The binder covers a largely helical surface of its target, an HTH araC/xylS-type domain-containing protein from the Bacteroidota/Chlorobiota group. The site combines one helix, rich in polar side chains, with the C-terminal stretch of the sequence shown, which offers both hydrophobic and charged groups. The binder is an antibody Fv made of a heavy chain (HC) and a light chain (LC) variable domain.

Target sequence: MIALTGVSASRFVRNYRLEHAHQLLQNKVGTVSEIAYRVGYSSPAYFTKCFTEDYGISPSQVKKEV

Starting design: VH: QVQLQESGPGLVKPSETLSLTCTVSGGIFLSKYIRLGWIRQPPGKGLEWIGSISYSRSTYYNPSLKSRVTISVDTSKNQFSLKMNSMTAADTAVYYCARLYLEYRLGSRGRRNSFIVYWGQGTLVTVSS VL: QSALTQPPSVSGAPGQRVAISCTGSSALIGDDNSVHWYQQLPRTAPKLLIYGNSNRRSGVPDRFSGSQSGTSASLVITGLQPEDEADYFCQSTDSSTGAIVFGTGTKVTVL

Folding the sequences together gives this model.
Amino acid sequence: MIALTGVSASRFVRNYRLEHAHQLLQNKVGTVSEIAYRVGYSSPAYFTKCFTEDYGISPSQVKKEV
Amino acid sequence: QVQLQESGPGLVKPSETLSLTCTVSGGIFLSKYIRLGWIRQPPGKGLEWIGSISYSRSTYYNPSLKSRVTISVDTSKNQFSLKMNSMTAADTAVYYCARLYLEYRLGSRGRRNSFIVYWGQGTLVTVSS
Amino acid sequence: QSALTQPPSVSGAPGQRVAISCTGSSALIGDDNSVHWYQQLPRTAPKLLIYGNSNRRSGVPDRFSGSQSGTSASLVITGLQPEDEADYFCQSTDSSTGAIVFGTGTKVTVL
Repeated sequence: MIALTGVSASRFVRNYRLEHAHQLLQNKVGTVSEIAYRVGYSSPAYFTKCFTEDYGISPSQVKKEV
Repeated sequence: QVQLQESGPGLVKPSETLSLTCTVSGGIFLSKYIRLGWIRQPPGKGLEWIGSISYSRSTYYNPSLKSRVTISVDTSKNQFSLKMNSMTAADTAVYYCARLYLEYRLGSRGRRNSFIVYWGQGTLVTVSS
Repeated sequence: QSALTQPPSVSGAPGQRVAISCTGSSALIGDDNSVHWYQQLPRTAPKLLIYGNSNRRSGVPDRFSGSQSGTSASLVITGLQPEDEADYFCQSTDSSTGAIVFGTGTKVTVL
């Protein structure tokens, strides 16, 4: 249950989407924009902002490092 | 480009404590999906994971070494350290610092897998009187 | 205790195919973990070749491929080149303990 984990429902959805995106980025299964749309973001720029805030590294940098 | 560099003494006397530091440059030091770790390799032998530390400062140690290992982080210097007590000749090895990435597997019930993207160049530590 | 076992050595002539096996318990190789592969040239640090069973790191030639089935994983080098002469290590994470475990290592010799 979300309340027992210490996160809100919107934060839980954000965590879920960004973790899925992280997997796709590591596995190089699309462009940053394609991955943003696939995991439920309508703005790749907003996706990049959220991902970078939470992970400390940009989606493009994840792909580059692997 | 991310680079890792080990520093510390190359010679340690038996029963003394090894202290090594790793400086991380050219990229993000530590984040939610990155762990920092130490791996060693005795001359002519295989690789042994010593331990890792997460961005939340949780530590993970090889059970066979756990009683004498401490890993810590200094974010102000982009450095992390290894201390290993009670060194013996069996601890003579090349010591590598490492930057580990967490592999996320959606729907998995298992432990987070990790793999090493960046290795330091290694430093030989000899235990001898 | 937990071990990933590799053949000590394999060899092949230039242009040939070699395969390196990596076997372990179901806690080390199975549905809940991935196998990663490293190349170590003489007197150098290991380098990541393959991660997540089969993903090549950027810059790794297509002649390197990885796979996993059951409690076994494999690294295959096709079109063997002299520069492929090195030690190769597999690695996984023990699903029961969280410990990182390396394979015993394989020396590839190019004849």

All structures and effects described here come from computation, and none has been measured. Numbering runs sequentially along each chain and follows no antibody scheme. Binder residues carry the label HC or LC, and unlabelled residues belong to the target.

At the start, the long CDR-H3 loop reaches across the polar helix, from Tyr16 to Gln26, and also meets Glu65 and Val66. CDR-H1 lies against His22 and the segment from Tyr55 to Ile57, while the LC touches Gln26 to Lys28 and the C-terminus. Each trial modifies, and is compared with, the current lead, initially the starting design.

Trial 1, HC Ser31Ala/Leu106Pro, ranks about level with the starting design and is not kept. HC Ser31 donates a hydrogen bond to the Tyr55 backbone, whereas alanine, lacking a hydroxyl, rests against Gly56. HC Leu106 lies on Tyr16 and His20 and bonds to Gln23 through its backbone, while proline only packs against Gln23. Either these contacts matter little or the two changes offset each other.

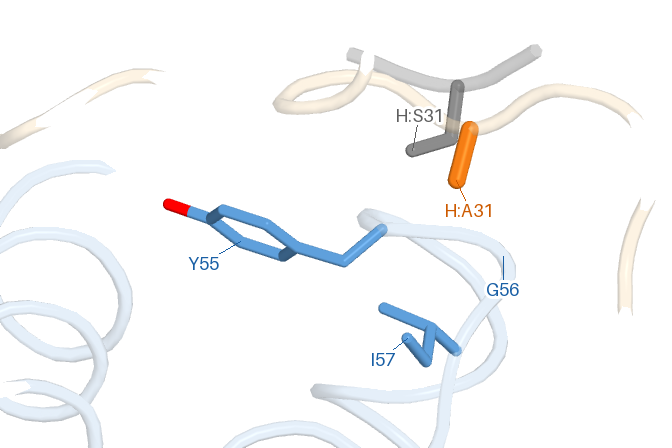
HC Ser31Ala is shown with the old side chain in gray, the new one in orange, and target Tyr55, Gly56 and Ile57 in blue. Each close-up shows one of several predicted models, with close polar atoms joined by dashes; the text follows the consensus of the predictions, so the two can differ.

Trial 2, HC Tyr104Val/Arg105Gln, is predicted to boost binding greatly and becomes the current lead. HC Tyr104 packs against Glu19 and hydrogen-bonds to it. Valine gives up that bond but nestles among Glu19, His22 and Gln23, and its backbone bonds to Gln26. HC position 105 only grazes the helix with either residue. Nearby, HC Tyr33 gains a hydrogen bond to Glu19, and HC Tyr101 moves its bond from Glu65 to His22, against which it now packs. A compact side chain may let the loop sit closer to the helix, although the two changes are not tested separately.

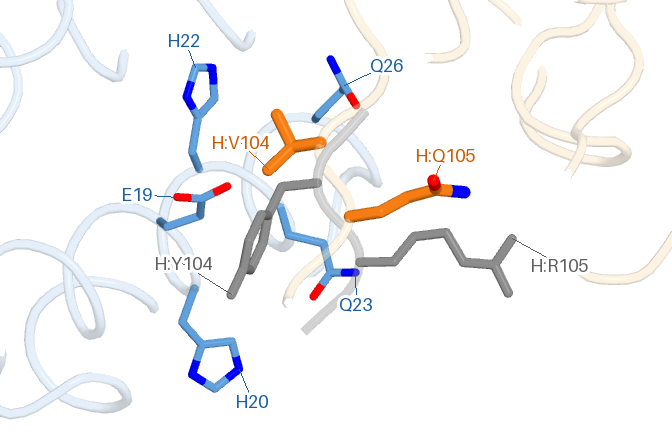
HC Tyr104Val/Arg105Gln is shown with target Glu19, His20, His22, Gln23 and Gln26.

In trial 3, HC Ile28Pro is computed to be neutral, so the current lead stands. Isoleucine lies against Ile57, and proline keeps that contact while reaching Gln61. HC Ser31 also settles against Gly56. Either nonpolar side chain seems adequate here.

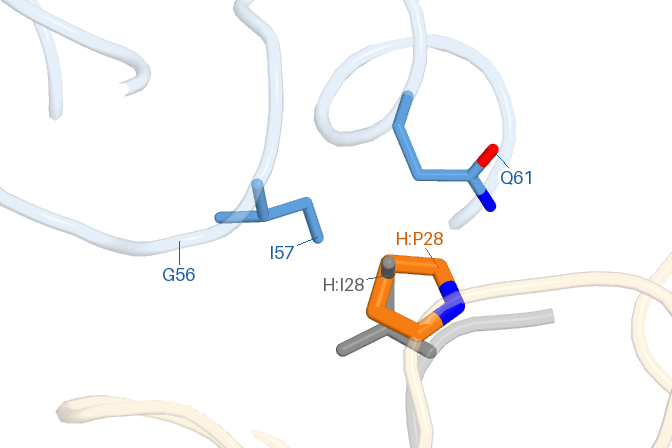
HC Ile28Pro is shown beside target Gly56, Ile57 and Gln61.

Trial 4, HC Glu103Gln/Gln105Arg, ranks better and is carried forward, restoring the original HC Arg105. Before and after, HC position 103 merely brushes Gln26, and HC position 105 brushes Glu19 and Gln23. The gains appear in their neighbors: HC Val104 packs against Gln26, and HC Leu106 recovers its contact with Tyr16 and its backbone bond to Gln23. Together the changes make the loop more positive, which may suit a site containing Glu19 and Glu65, or they may adjust its shape.

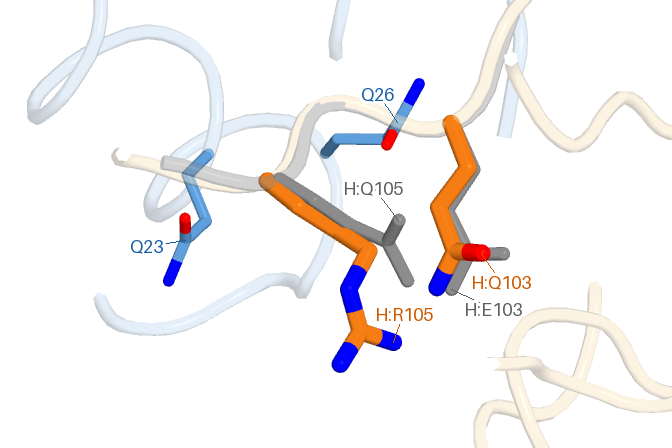
HC Glu103Gln/Gln105Arg is shown with target Gln23 and Gln26.

Trial 5, HC Arg105Val, leaves predicted binding about the same and is set aside. Valine, like arginine, hardly reaches Glu19 and Gln23, and HC Leu106 loses its backbone bond to Gln23 at no evident cost. A positive charge at HC position 105 therefore appears dispensable.

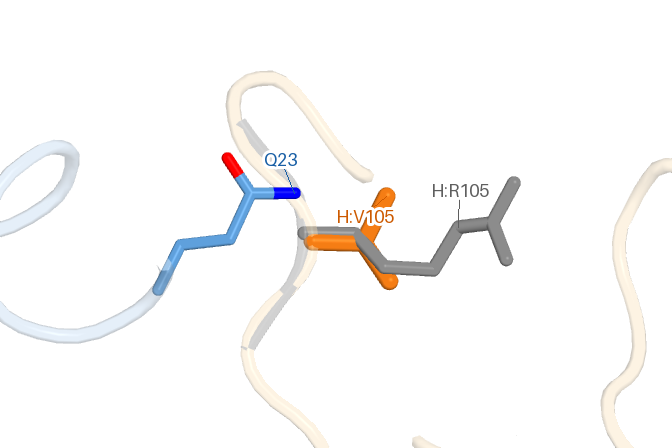
HC Arg105Val is shown near target Gln23.

Trial 6, LC Tyr51Val/Ser58Leu, is computed to be unfavorable and is dropped. LC Tyr51, a framework residue, bonds to the Gln26 backbone and lies against Gln26, Lys28 and Val66, but valine reaches only Val66. LC Ser58 hydrogen-bonds to the Val66 backbone, whereas leucine makes no lasting contact. The binder adopts a different pose, suggesting that one or both original residues help to orient it.

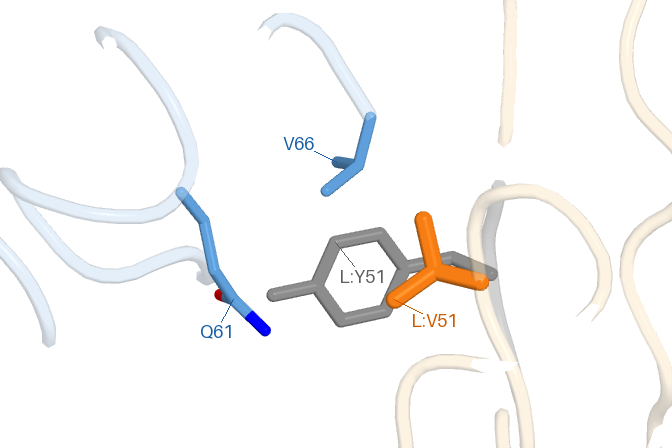
LC Tyr51Val is shown with target Gln61 and Val66, with the earlier binder superimposed on the new pose.

In trial 7, HC Ile28Asn with LC Tyr51Ser ranks far worse, and the current lead stays. Asparagine loses the packing against Ile57, and serine retains none of the tyrosine's contacts. The pose shifts, HC Phe115 leaves Gln26, and LC Asn55 loses its bond to Asn27. Small polar groups probably cannot replace the nonpolar surface removed, though the share of each change is unknown.

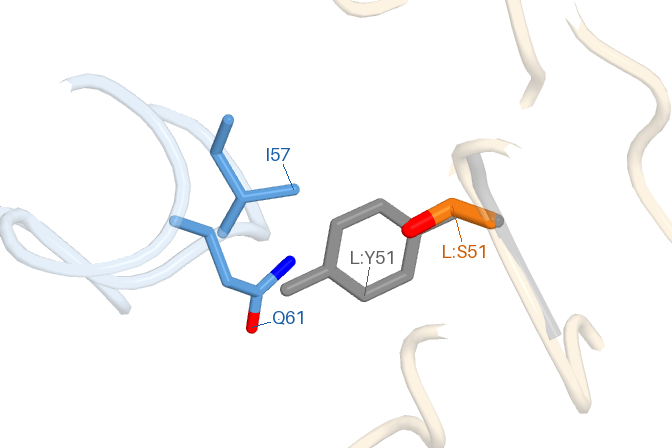
LC Tyr51Ser is shown with target Ile57 and Gln61, with the earlier binder overlaid on the new pose.

Trial 8, HC Tyr33Ser, is predicted to diminish binding sharply and is discarded. The tyrosine ring packs against His22 and Tyr55 while its hydroxyl bonds to Glu19. Serine scarcely touches those rings and makes no such bond, and LC Tyr51 also loses contact with Lys28. Both side chains carry a hydroxyl, so this single change points to the value of the ring, which supplies packing surface as well as reach.

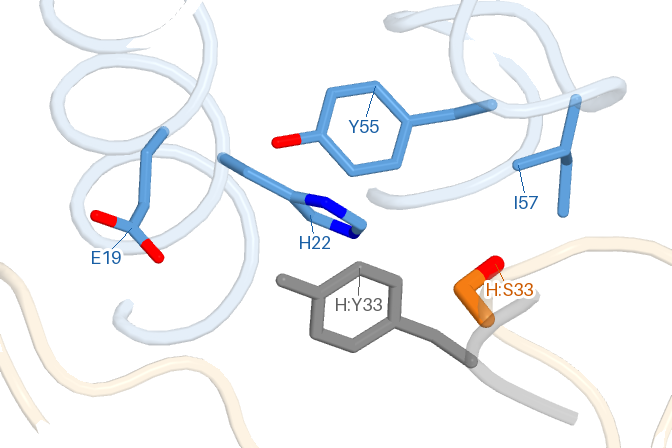
HC Tyr33Ser is shown among target Glu19, His22, Tyr55 and Ile57.

Trial 9, HC Ser31Val/Arg99Asp, is computed to be strongly unfavorable and is not kept. HC position 31 only skims Tyr55 in either form. HC Arg99, however, forms a salt bridge with Glu65, while aspartate finds no stable partner, and the pose changes. Placing an acid where a base paired with Glu65 is the likelier cause, but the valine may contribute.

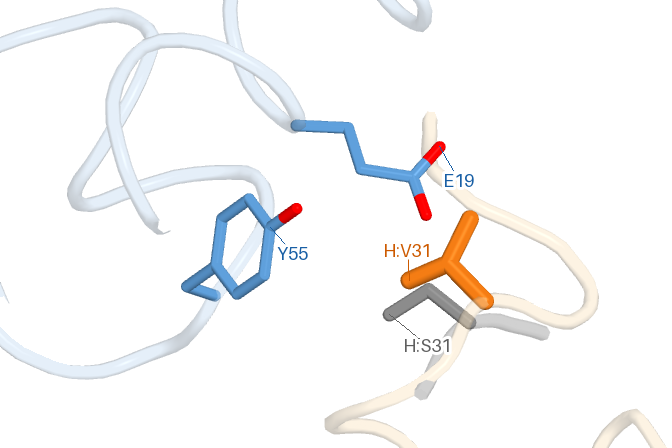
HC Ser31Val is shown with target Glu19 and Tyr55, with the earlier binder superimposed on the new pose.

In trial 10, HC Ser31Ala alone is predicted to boost binding, and it joins the current lead. Serine by now only skims Tyr55, and alanine lightly touches Tyr55 and Gly56. The benefit may be indirect, since HC Ile28 gains packing against Gln61 and HC Tyr33 against Glu19, as though CDR-H1 sits more snugly. The same change brings no gain in trial 1, where both the accompanying proline and the rest of CDR-H3 make for a different setting.

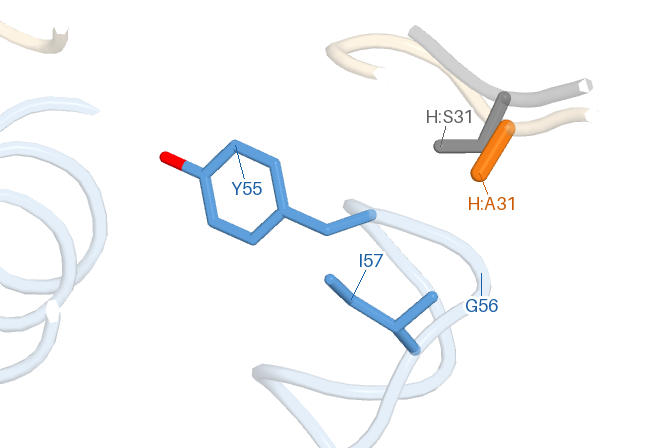
HC Ser31Ala is shown beside target Tyr55, Gly56 and Ile57.

Trial 11, HC Tyr118Asn, ranks far worse and is dropped. The tyrosine lies against Glu65, whereas the shorter asparagine holds no contact, and the binder takes another pose. The ring may brace the base of CDR-H3 as well as cover the glutamate, which could explain so large an effect from a modest contact.

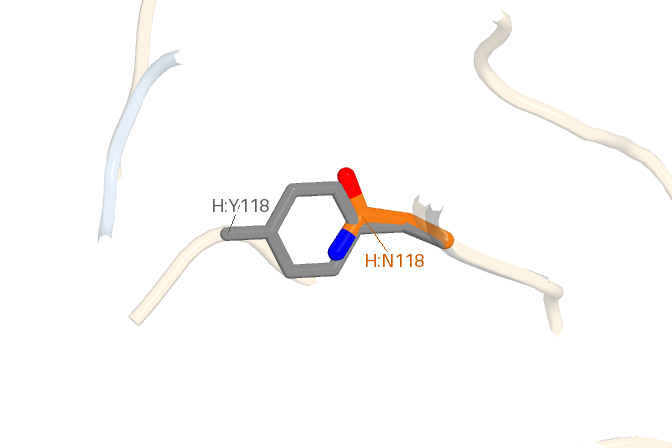
HC Tyr118Asn is shown with the earlier binder overlaid on the new pose and no target residue near enough to draw.

Trial 12, HC Arg112Lys with LC Ser58Arg, is computed to make little difference, leaving the current lead in place. Lysine does not maintain the salt bridge from HC Arg112 to Glu19. At LC position 58, arginine loses the serine's side-chain bonds to Lys28 and Val66 but keeps the backbone-to-backbone bond with Val66. LC Tyr51 regains Lys28, while HC Tyr33 stops packing against Glu19. A salt bridge seen in a model is evidently not always needed.

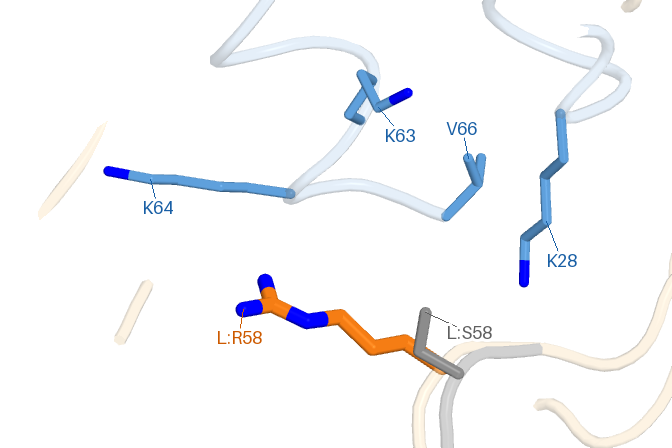
LC Ser58Arg is shown with target Lys28, Lys63, Lys64 and Val66.

Trial 13, HC Ala31Ile/Val117Arg, is predicted to diminish binding greatly and is set aside. Isoleucine trades the alanine's light contacts for packing against Ile57. Arginine lies against Glu65, as valine does, without forming a salt bridge. HC Tyr101 shifts its packing from His22 to Gln26, and the contacts gained in trial 10 disappear. Added bulk at one or both positions may displace well-seated neighbors.

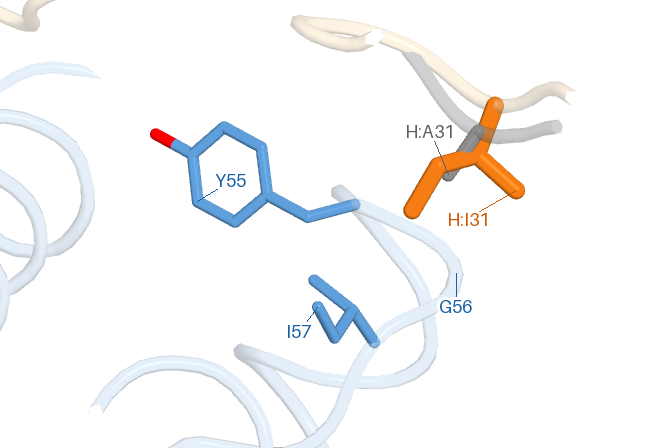
HC Ala31Ile is shown beside target Tyr55, Gly56 and Ile57.

In trial 14, HC Phe115Met with LC Ser58Gly ranks about the same and is not adopted. Methionine only brushes Gln26 and Val66, which the phenylalanine covers, and glycine retains just the backbone-to-backbone bond with Val66. HC Tyr101 also loses its packing against Val66, and LC Tyr51 against Gln26. The contacts do not explain why these losses cost so little, but the serine hydroxyl again seems optional.

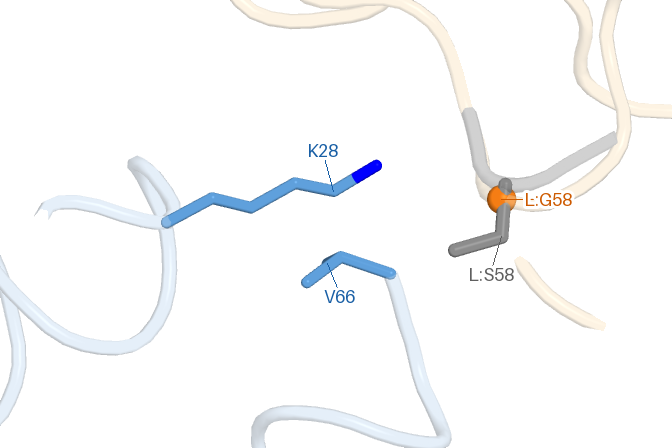
LC Ser58Gly is shown with target Lys28 and Val66.

Trial 15, HC Tyr33Phe/Leu102Ala, is computed to be highly unfavorable, so the current lead remains. Phenylalanine cannot hydrogen-bond to Glu19, and in a different pose it meets His22 and Gln26 instead of Glu19, His22 and Tyr55. Alanine loses the backbone bond from HC Leu102 to Gln26. Because alanine has the same backbone groups, that loss probably reflects movement, which either change could cause.

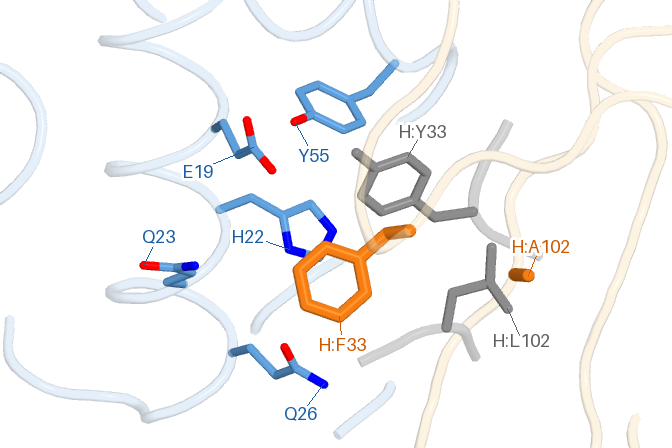
HC Tyr33Phe/Leu102Ala is shown with target Glu19, His22, Gln23, Gln26 and Tyr55.

Trial 16, HC Tyr101Phe/Phe115Leu, ranks far worse and is discarded. At HC position 101, phenylalanine still covers Val62, Glu65 and Val66 but loses both the bond and the packing with His22. Leucine leaves Gln26 and only grazes Val66. HC Val104 comes away from Glu19 and His22, and HC Ile28 from Gln61, as CDR-H3 gains contacts with Gln26 and Asn27. Since weaker packing at HC position 115 is tolerated in trial 14, the missing hydroxyl is a plausible cause, though it is not isolated.

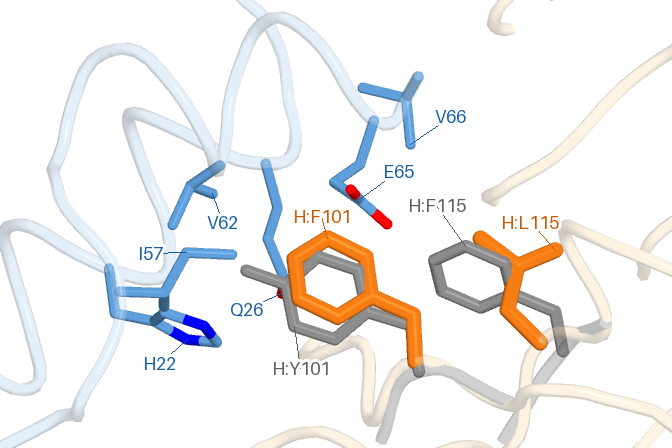
HC Tyr101Phe/Phe115Leu is shown with target His22, Gln26, Ile57, Val62, Glu65 and Val66.

Trial 17, HC Val104Pro/Arg112Phe, is predicted to diminish binding severely and is not kept. Proline preserves the valine's packing against Glu19, His22 and Gln23 but loses Gln26, including the backbone bond. Phenylalanine forfeits the salt bridge to Glu19. HC Lys32 gains a backbone bond to Tyr55, while HC Ile28 leaves Ile57 and Gln61 and HC Tyr33 no longer packs against Glu19. The salt bridge seems expendable in trial 12, so suspicion falls on proline, which has no amide hydrogen to donate, although the new aromatic ring could also disturb the loop.

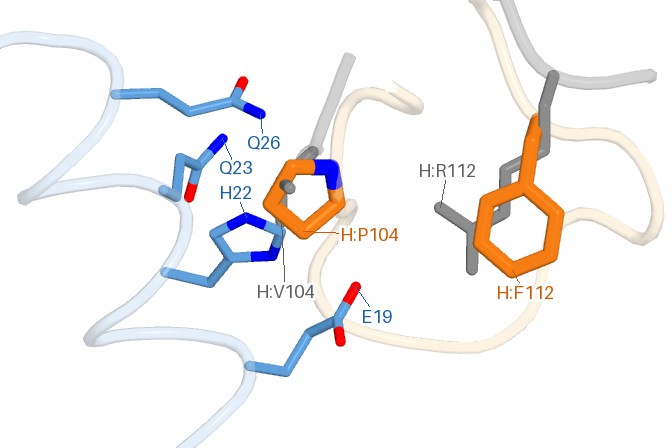
HC Val104Pro/Arg112Phe is shown with target Glu19, His22, Gln23 and Gln26.

The best design overall is the one from trial 10, which differs from the start by HC Ser31Ala/Glu103Gln/Tyr104Val. It ranks far better than the starting design, and its interface is predicted with confidence.

Final design: VH: QVQLQESGPGLVKPSETLSLTCTVSGGIFLAKYIRLGWIRQPPGKGLEWIGSISYSRSTYYNPSLKSRVTISVDTSKNQFSLKMNSMTAADTAVYYCARLYLQVRLGSRGRRNSFIVYWGQGTLVTVSS VL: QSALTQPPSVSGAPGQRVAISCTGSSALIGDDNSVHWYQQLPRTAPKLLIYGNSNRRSGVPDRFSGSQSGTSASLVITGLQPEDEADYFCQSTDSSTGAIVFGTGTKVTVL

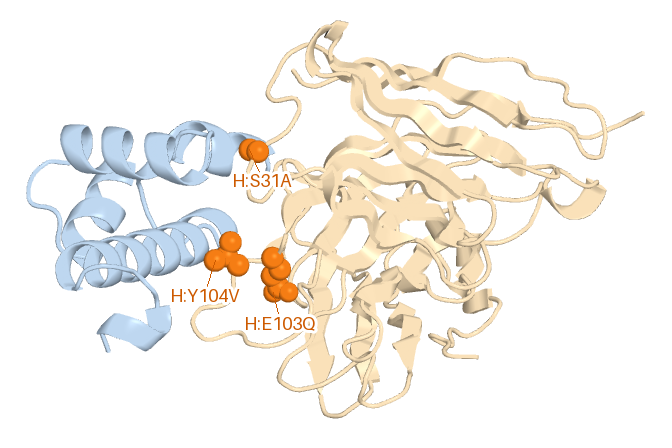
The whole final complex is shown with the target in pale blue, the binder in pale orange, and side chains that differ from the start as orange spheres.

Against this target, the predictions favor a close fit to the helix bearing Glu19, His22 and Gln26. That fit uses tyrosines at HC positions 33 and 101, which both pack and hydrogen-bond, and a compact nonpolar residue at HC position 104 whose backbone can bond to Gln26. Around Glu65, they favor a positive partner at HC position 99 and an aromatic ring at HC position 118, with LC Tyr51 spanning Gln26 and Val66. Alanine suits HC position 31, a nonpolar residue suits HC position 28, and the best design has neutral glutamine at HC position 103.

HC positions 105, 112 and 115 and LC position 58 each accept at least one alternative, although the last three also feature in unfavorable pairs. The predictions argue against shrinking the tyrosines at HC positions 33 and 118. With less certainty, because the changes come in pairs, they also argue against shrinking LC Tyr51, removing the hydroxyl of HC Tyr33 or HC Tyr101, and placing an acid at HC position 99, proline at HC position 104, or extra bulk at HC positions 31 and 117.